Recognition of a Bradyrhizobium YdhR family protein by a nanobody

A tryptophan lies in one of the helices that make up this site on the target, a YdhR family protein from Bradyrhizobium. Two phenylalanines, an isoleucine and a proline add to the nonpolar surface, and acidic and basic side chains lie alongside them. The binder is a 113-residue nanobody. All the structures and binding effects described here are computed, and none is measured.

Target sequence: MITAVVRYKLPPQIDYAACREHFHKIAPDFREVTGLISKHFIWSENGWAGGVYQWERIEDAKAFYTGPWLEGIIQRYGMKPQIDFYEVFAVTDNTRGKIELFKETVASKWL

Starting nanobody: QVQLQESGGGLVQAGGSLRLSCAASGNTKRLFLMGWYRQAPGKEREFVAAIWLSGVTDYADSVKGRFTISRDNAKNTVYLQMNSLKPEDTAVYYCASNNNTYWGQGTQVTVSS

The predicted pose of the binder on its target:
Amino acid sequence: MITAVVRYKLPPQIDYAACREHFHKIAPDFREVTGLISKHFIWSENGWAGGVYQWERIEDAKAFYTGPWLEGIIQRYGMKPQIDFYEVFAVTDNTRGKIELFKETVASKWL
Amino acid sequence: QVQLQESGGGLVQAGGSLRLSCAASGNTKRLFLMGWYRQAPGKEREFVAAIWLSGVTDYADSVKGRFTISRDNAKNTVYLQMNSLKPEDTAVYYCASNNNTYWGQGTQVTVSS
């Protein structure tokens, strides 16, 4: 399991309400993204927005972030997004009453 | 597997219009994002437009206001309506889907002055 943290600075014409409206519009489409476990669509008072993604595999994440999504981000926000990848070692899910422990297999696939 | 087939390219005079189509076939479930790219001779491939399943669109600045992307989800088809065409719009136009994993073979658009 891979966590990806994506951040970009909102341009002045995109305020809180516009950002939320856009995220509400596109959120249902992410049900169809291959290898995506979940996404939180995020906004901060500091004028940054983005998403926190949980992916099954790094390959699915990399394929998504290098495609039309990337070009759309650049056109919409006027910058390349900041993207950081994290290997997930454990998950505590209190909503489902579940704890998962992950063994690292090969981290070199990220490099 | 998904196959993409472009159509609707051709020769057109400057100021004219063309409509490109991209039909998707095969395992078309989860085509959440489809788009158009173009490549002129001796230049790098560049983004033109993209459309989400929800109908949200993104456009390159160079085509904004002249080109319109749309989709027919029942037919698994995406359209690019190109108006007010310019000689600099001359390129091979490629359809792409889902993170550029699937590409069409391209259709030539030539705009004469």

Residues are numbered sequentially along each chain, without an antibody numbering scheme. In the starting model, the binder's three recognition loops all reach the target. CDR1 lies against target Glu32, Val33, Phe64, Pro68 and Trp69. CDR2 spans the helical stretch from Lys25 to Phe30 and also meets Trp69, Gly72 and Arg76, while CDR3 touches Ala63, Phe64, Gly67 and Pro68. The binder's framework adds contacts with target Glu71 and Gln75. Each mutant carries one mutation in the binder and is compared with the reference, the best design up to that point.

(1) Introduced into the starting design, Leu53 to Pro in CDR2 produces a large gain in predicted binding. The leucine's backbone forms a hydrogen bond with target Asp29, whereas the proline simply rests against that residue. Binder Trp52 gains contact with target Ile26, while binder Phe32, Asp61 and Asn100 lose interactions with target Glu32, Gln75 and Pro68, respectively. These exchanges do not obviously add up to a gain. Proline restricts backbone rotation, so it may hold CDR2 in a shape that suits the site. This mutant becomes the reference.

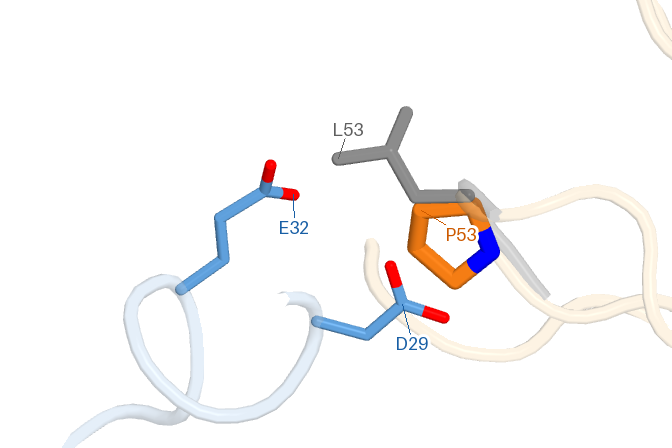
Leu53 to Pro beside target Asp29 and Glu32, with the old side chain in gray, the new one in orange and target residues in blue. Here and below, any dashes link polar atoms that lie close in one sampled model; the discussion ignores those that don't recur across predictions.

(2) The Ala96 to Asn mutant, altered in CDR3, is predicted to associate with the target less readily than the reference. Both side chains only graze target Pro68, so the contacts do not explain the loss. A larger, polar group may be harder to accommodate at the base of the loop. Ala96 is retained.

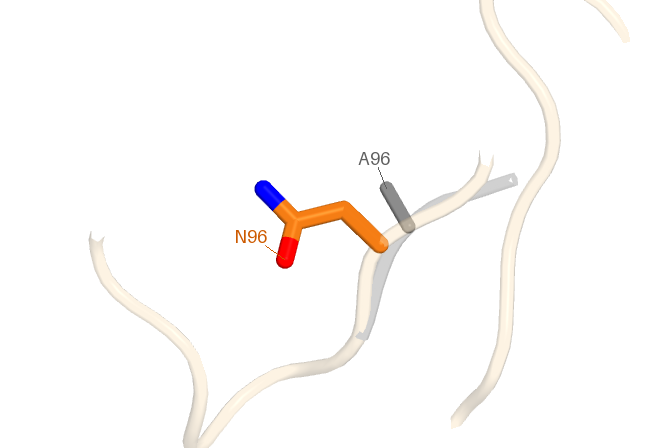
Ala96 to Asn, with no target residue near enough to be drawn.

(3) It seems from the prediction that the Pro53 to Arg mutant binds far less strongly than the reference. Proline lies against target Asp29, but with arginine the complex cannot be modelled reliably, so no new contacts can be assigned. A positive charge might look well matched to target Asp29 and Glu32, yet any such attraction appears not to make up for removing the compact, rigid ring. Pro53 stays.

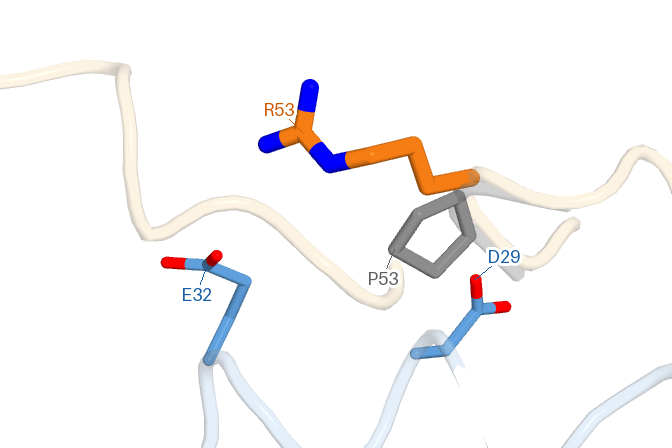
Pro53 to Arg, shown with target Asp29 and Glu32.

(4) In the presence of Asn98 to Ser in CDR3, predicted binding appears greatly diminished. The asparagine sits lightly against target Phe64 and the stretch from Thr66 to Trp69. Serine is also in only marginal contact, losing Thr66 and Trp69 and coming near Ala63. Such faint contacts hardly account for so large an effect, although the shorter side chain may lack the amide's reach to polar backbone groups. Asn98 is kept.

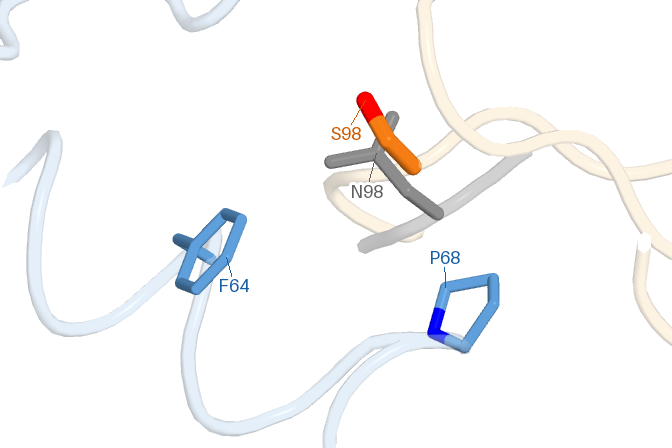
Asn98 to Ser, shown with target Phe64 and Pro68.

(5) Introduced into the reference, Ser54 to Asn in CDR2 produces a large loss in computed binding. Serine engages target Asp29 through both its backbone and its hydroxyl, a common way for a loop to hold a carboxylate. The mutant yields no trustworthy binding geometry. Asparagine can also donate hydrogen bonds, but its extra length probably does not fit this close arrangement. The reference keeps Ser54.

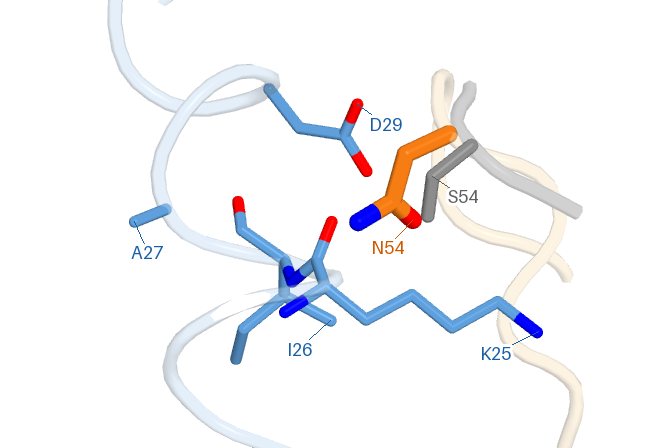
Ser54 to Asn, laid onto the earlier design's pose, with target Lys25, Ile26, Ala27 and Asp29.

(6) The Asn100 to Gly mutant is expected to associate much less readily than the reference. This CDR3 asparagine lies against Gly67 in a target loop, while glycine only brushes target Pro68. Removing the side chain gives up that contact and may also make CDR3 more flexible, raising the cost of ordering it on binding. Asn100 remains.

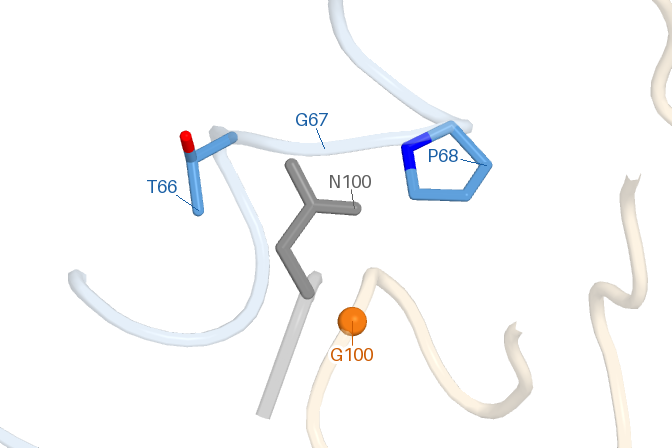
Asn100 to Gly, shown with target Thr66, Gly67 and Pro68.

(7) The Pro53 to Glu mutant seems, by computation, to bind far less strongly than the reference. Where proline offers a neutral surface to target Asp29, glutamate places a negative charge close to both Asp29 and Glu32. Binder Phe32 gains contact with target Glu32, but binder Trp52 loses target Ile26. Repulsion is a likely contributor, though the loss with arginine suggests that the missing ring matters as well. The mutation is not carried forward.

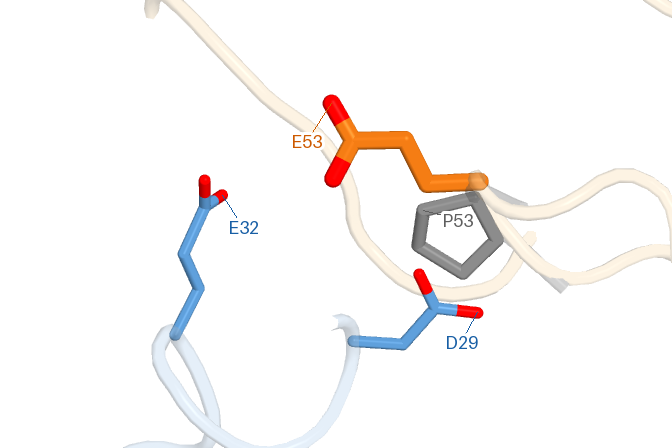
Pro53 to Glu, shown with target Asp29 and Glu32.

(8) With Asp58 to Ile in CDR2, predicted binding appears essentially unaffected. The aspartate touches target Gly72 and forms a salt bridge with Arg76. Isoleucine gives up the bridge and lies across target Pro68, Glu71 and Gly72, and the binder shifts on the site. Binder Phe32, Phe47 and Trp52 gain target Glu32, Pro68 and Phe64, respectively, while binder Leu33, Tyr37 and Phe47 lose target Trp69, Glu71 and Gln75. The new nonpolar packing may roughly offset what is lost. The reference keeps Asp58.

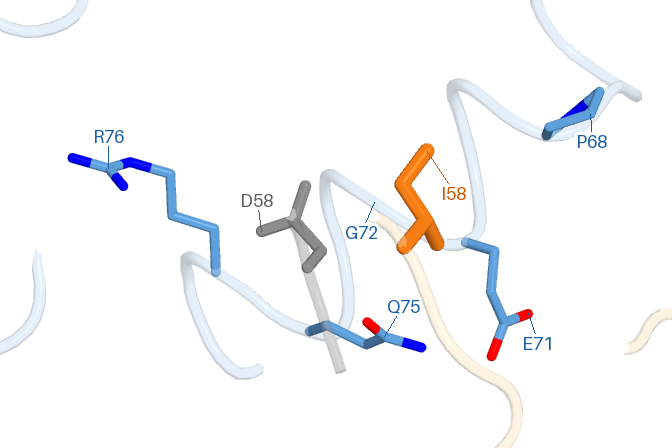
Asp58 to Ile, shown with target Pro68, Glu71, Gly72, Gln75 and Arg76.

(9) Placed in the reference, Asn98 to His produces a large loss in modelled binding. Histidine only skims target Ala63, Phe64 and Pro68, without the asparagine's light contacts with Thr66, Gly67 and Trp69. Again the contacts say little. Since both a smaller and a larger polar residue fare badly, the position may depend on the particular length and shape of the asparagine amide, which is retained.

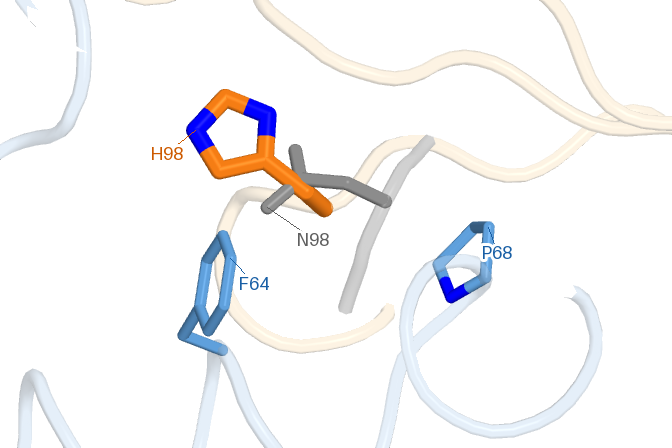
Asn98 to His, shown with target Phe64 and Pro68.

(10) The Leu33 to Ile mutant, altered in CDR1, is predicted to associate more readily than the reference. Both residues sit against target Pro68 and Trp69, so the gain is not explained by any new partner. The two are equally large and similarly hydrophobic, but isoleucine branches closer to the backbone, which may fit the two target rings better or steady the binder's own strand. This mutant is the new reference, carrying Ile33 and Pro53.

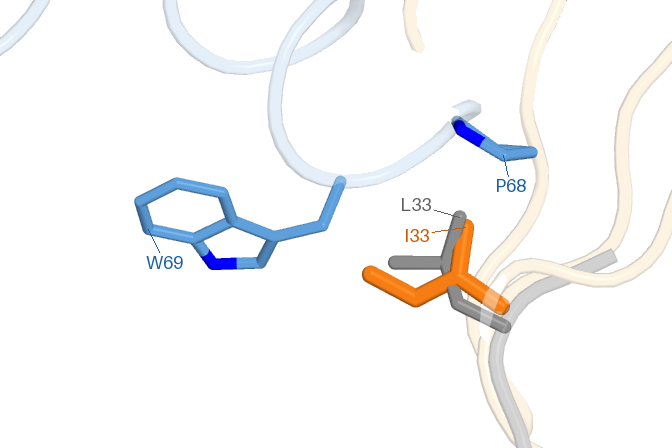
Leu33 to Ile, shown with target Pro68 and Trp69.

(11) In the model, it seems that the Trp52 to Arg mutant binds less strongly than the reference. The CDR2 tryptophan covers target Ile26, Asp29, Phe30 and Trp69, and arginine keeps only Ile26. A new contact between binder Arg30 and target Glu32 does not compensate. A flexible, charged chain is probably a poor substitute for a ring on this largely nonpolar patch, and the mutation is set aside.

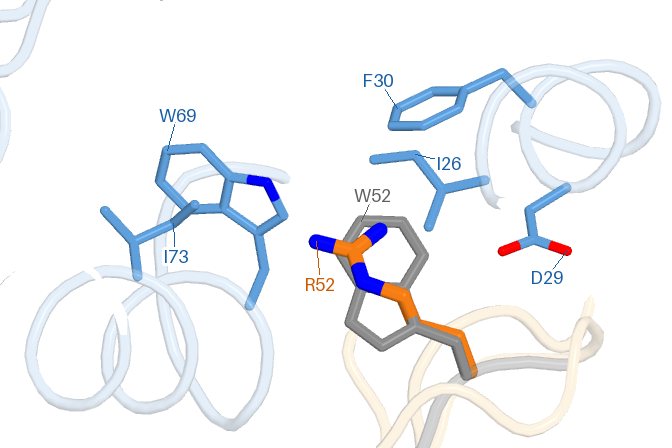
Trp52 to Arg, shown with target Ile26, Asp29, Phe30, Trp69 and Ile73.

(12) In the presence of Phe32 to Tyr in CDR1, computed binding appears sharply diminished. In the current reference, binder Phe32 meets target Asp29, Phe30, Val33 and Phe64, but tyrosine keeps only the last two. Hydrogen bonds appear from binder Arg30 to target Thr34, and from binder Asn99 to the backbone of target Phe64 and Thr66. However, binder Tyr37 loses both its hydrogen bond to the target's Gly67 backbone and its contact with Glu71, and binder Trp52 loses target Ile26. The added hydroxyl may find no room in this hydrophobic niche, displacing the ring and disturbing other contacts. Phe32 is kept.

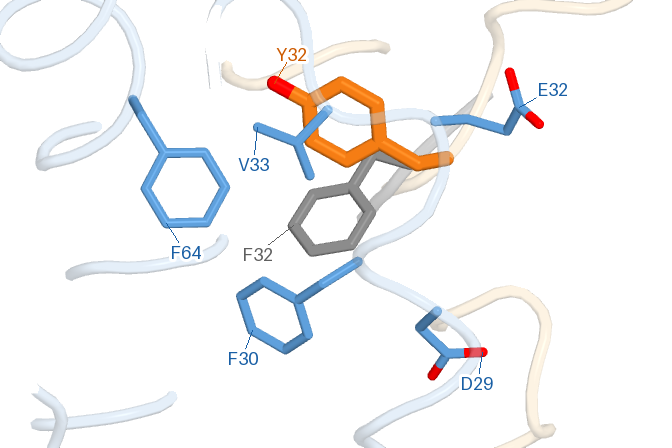
Phe32 to Tyr, shown with target Asp29, Phe30, Glu32, Val33 and Phe64.

(13) Introduced into the reference, Asp58 to Gln produces a loss in predicted binding. Glutamine keeps target Gly72 and reaches Gln75, but the salt bridge to Arg76 disappears, as does the backbone hydrogen bond from binder Thr57 to that arginine. Isoleucine also gives up the bridge, without a net loss, so the difference may be that glutamine supplies too little nonpolar packing in return. Asp58 stays.

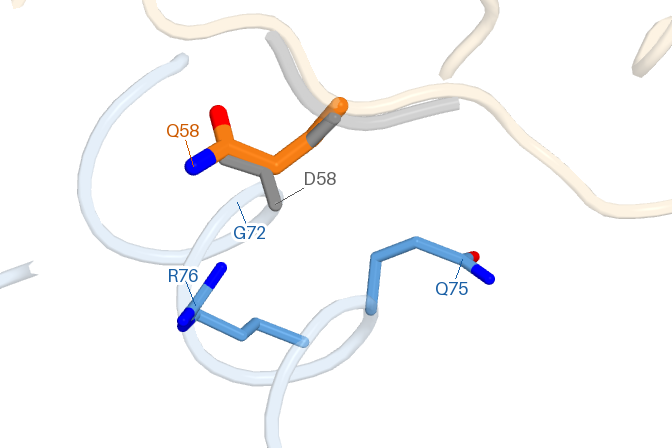
Asp58 to Gln, shown with target Gly72, Gln75 and Arg76.

(14) The Trp52 to Tyr mutant is computed to associate more readily than the reference. Tyrosine holds on to target Ile26 and Phe30 and lets go of Asp29 and Trp69, while neighboring binder Pro53 gains contact with target Glu32. Unlike arginine, it preserves a ring against Phe30, and its smaller size may let CDR2 settle more closely. The reference now carries Ile33, Tyr52 and Pro53.

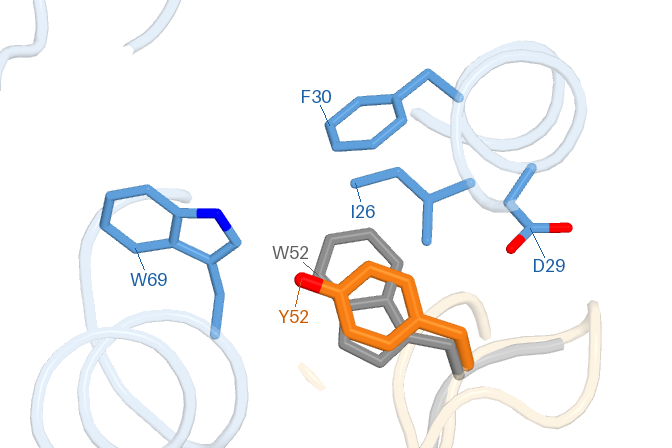
Trp52 to Tyr, shown with target Ile26, Asp29, Phe30 and Trp69.

(15) It seems that the Ala50 to Ser mutant, altered at the start of CDR2, binds about as strongly as the reference in the prediction. The alanine rests against target Pro68, whereas serine only grazes target Gly72. Binder Phe32 gains target Glu32, and binder Tyr37 loses its hydrogen bond to the target's Gly67 backbone. These small changes may cancel, and Ala50 is retained.

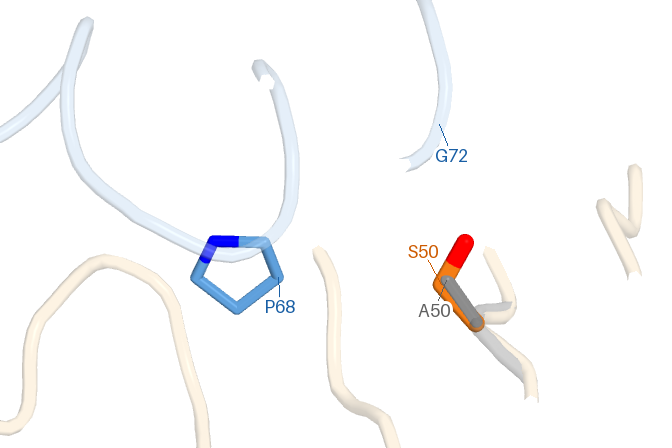
Ala50 to Ser, shown with target Pro68 and Gly72.

(16) With Pro53 to Val, predicted binding appears greatly diminished. Proline touches target Asp29 and Glu32, valine touches only Asp29, and the hydrogen bond from binder Tyr37 to the target's Gly67 backbone is lost. Valine is neutral and close to proline in size, so this result, together with those for leucine, arginine and glutamate, points to proline's hold on the backbone as the likely advantage. Pro53 is kept.

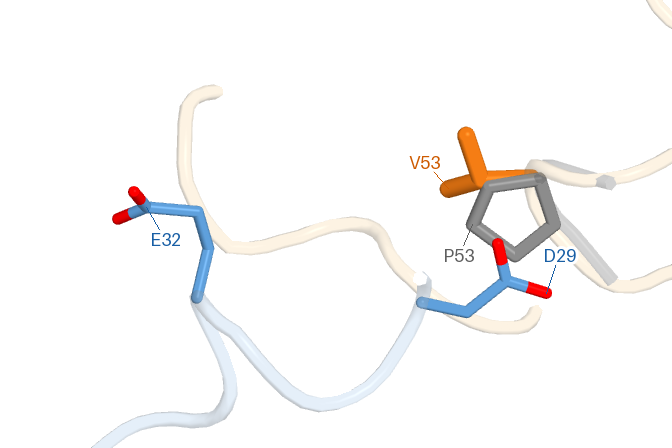
Pro53 to Val, shown with target Asp29 and Glu32.

The best design overall is mutant 14, which combines Leu33 to Ile, Trp52 to Tyr and Leu53 to Pro. It is predicted to bind far better than the starting nanobody, and its interface is modelled with confidence.

Final nanobody: QVQLQESGGGLVQAGGSLRLSCAASGNTKRLFIMGWYRQAPGKEREFVAAIYPSGVTDYADSVKGRFTISRDNAKNTVYLQMNSLKPEDTAVYYCASNNNTYWGQGTQVTVSS

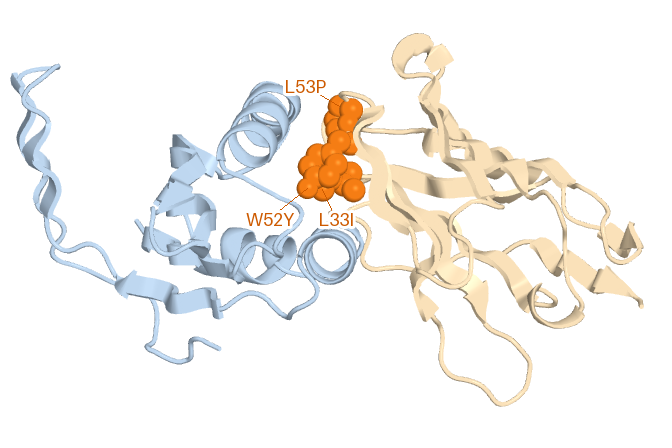
The whole final complex, with the target in pale blue, the binder in pale orange and the side chains that differ from the start as orange spheres.

For the target's nonpolar surface, the predictions favor closely fitted side chains over larger ones. They favor phenylalanine at binder position 32 against target Phe30, Val33 and Phe64, isoleucine at 33 against Pro68 and Trp69, and tyrosine at 52 against Ile26 and Phe30. An added hydroxyl at 32 and arginine at 52 are both disfavored. At target Asp29, they favor a neutral, constrained loop, with proline at binder position 53 and a hydrogen-bonding serine at 54. Arginine, glutamate or valine at 53 and asparagine at 54 all carry large predicted costs.

Toward target Arg76, aspartate at binder position 58 supplies a salt bridge. Isoleucine does about as well in a shifted pose, while glutamine does worse, and position 50 accepts either alanine or serine. In CDR3, the predictions favor leaving Ala96, Asn98 and Asn100 in place even where their contacts look slight, and in the final model Asn98 forms hydrogen bonds with the backbone of target Phe64 and Trp69. Binder Arg30, Tyr37, Phe47, Val56 and Thr57 complete the modelled interface, but no mutant tests what those positions prefer.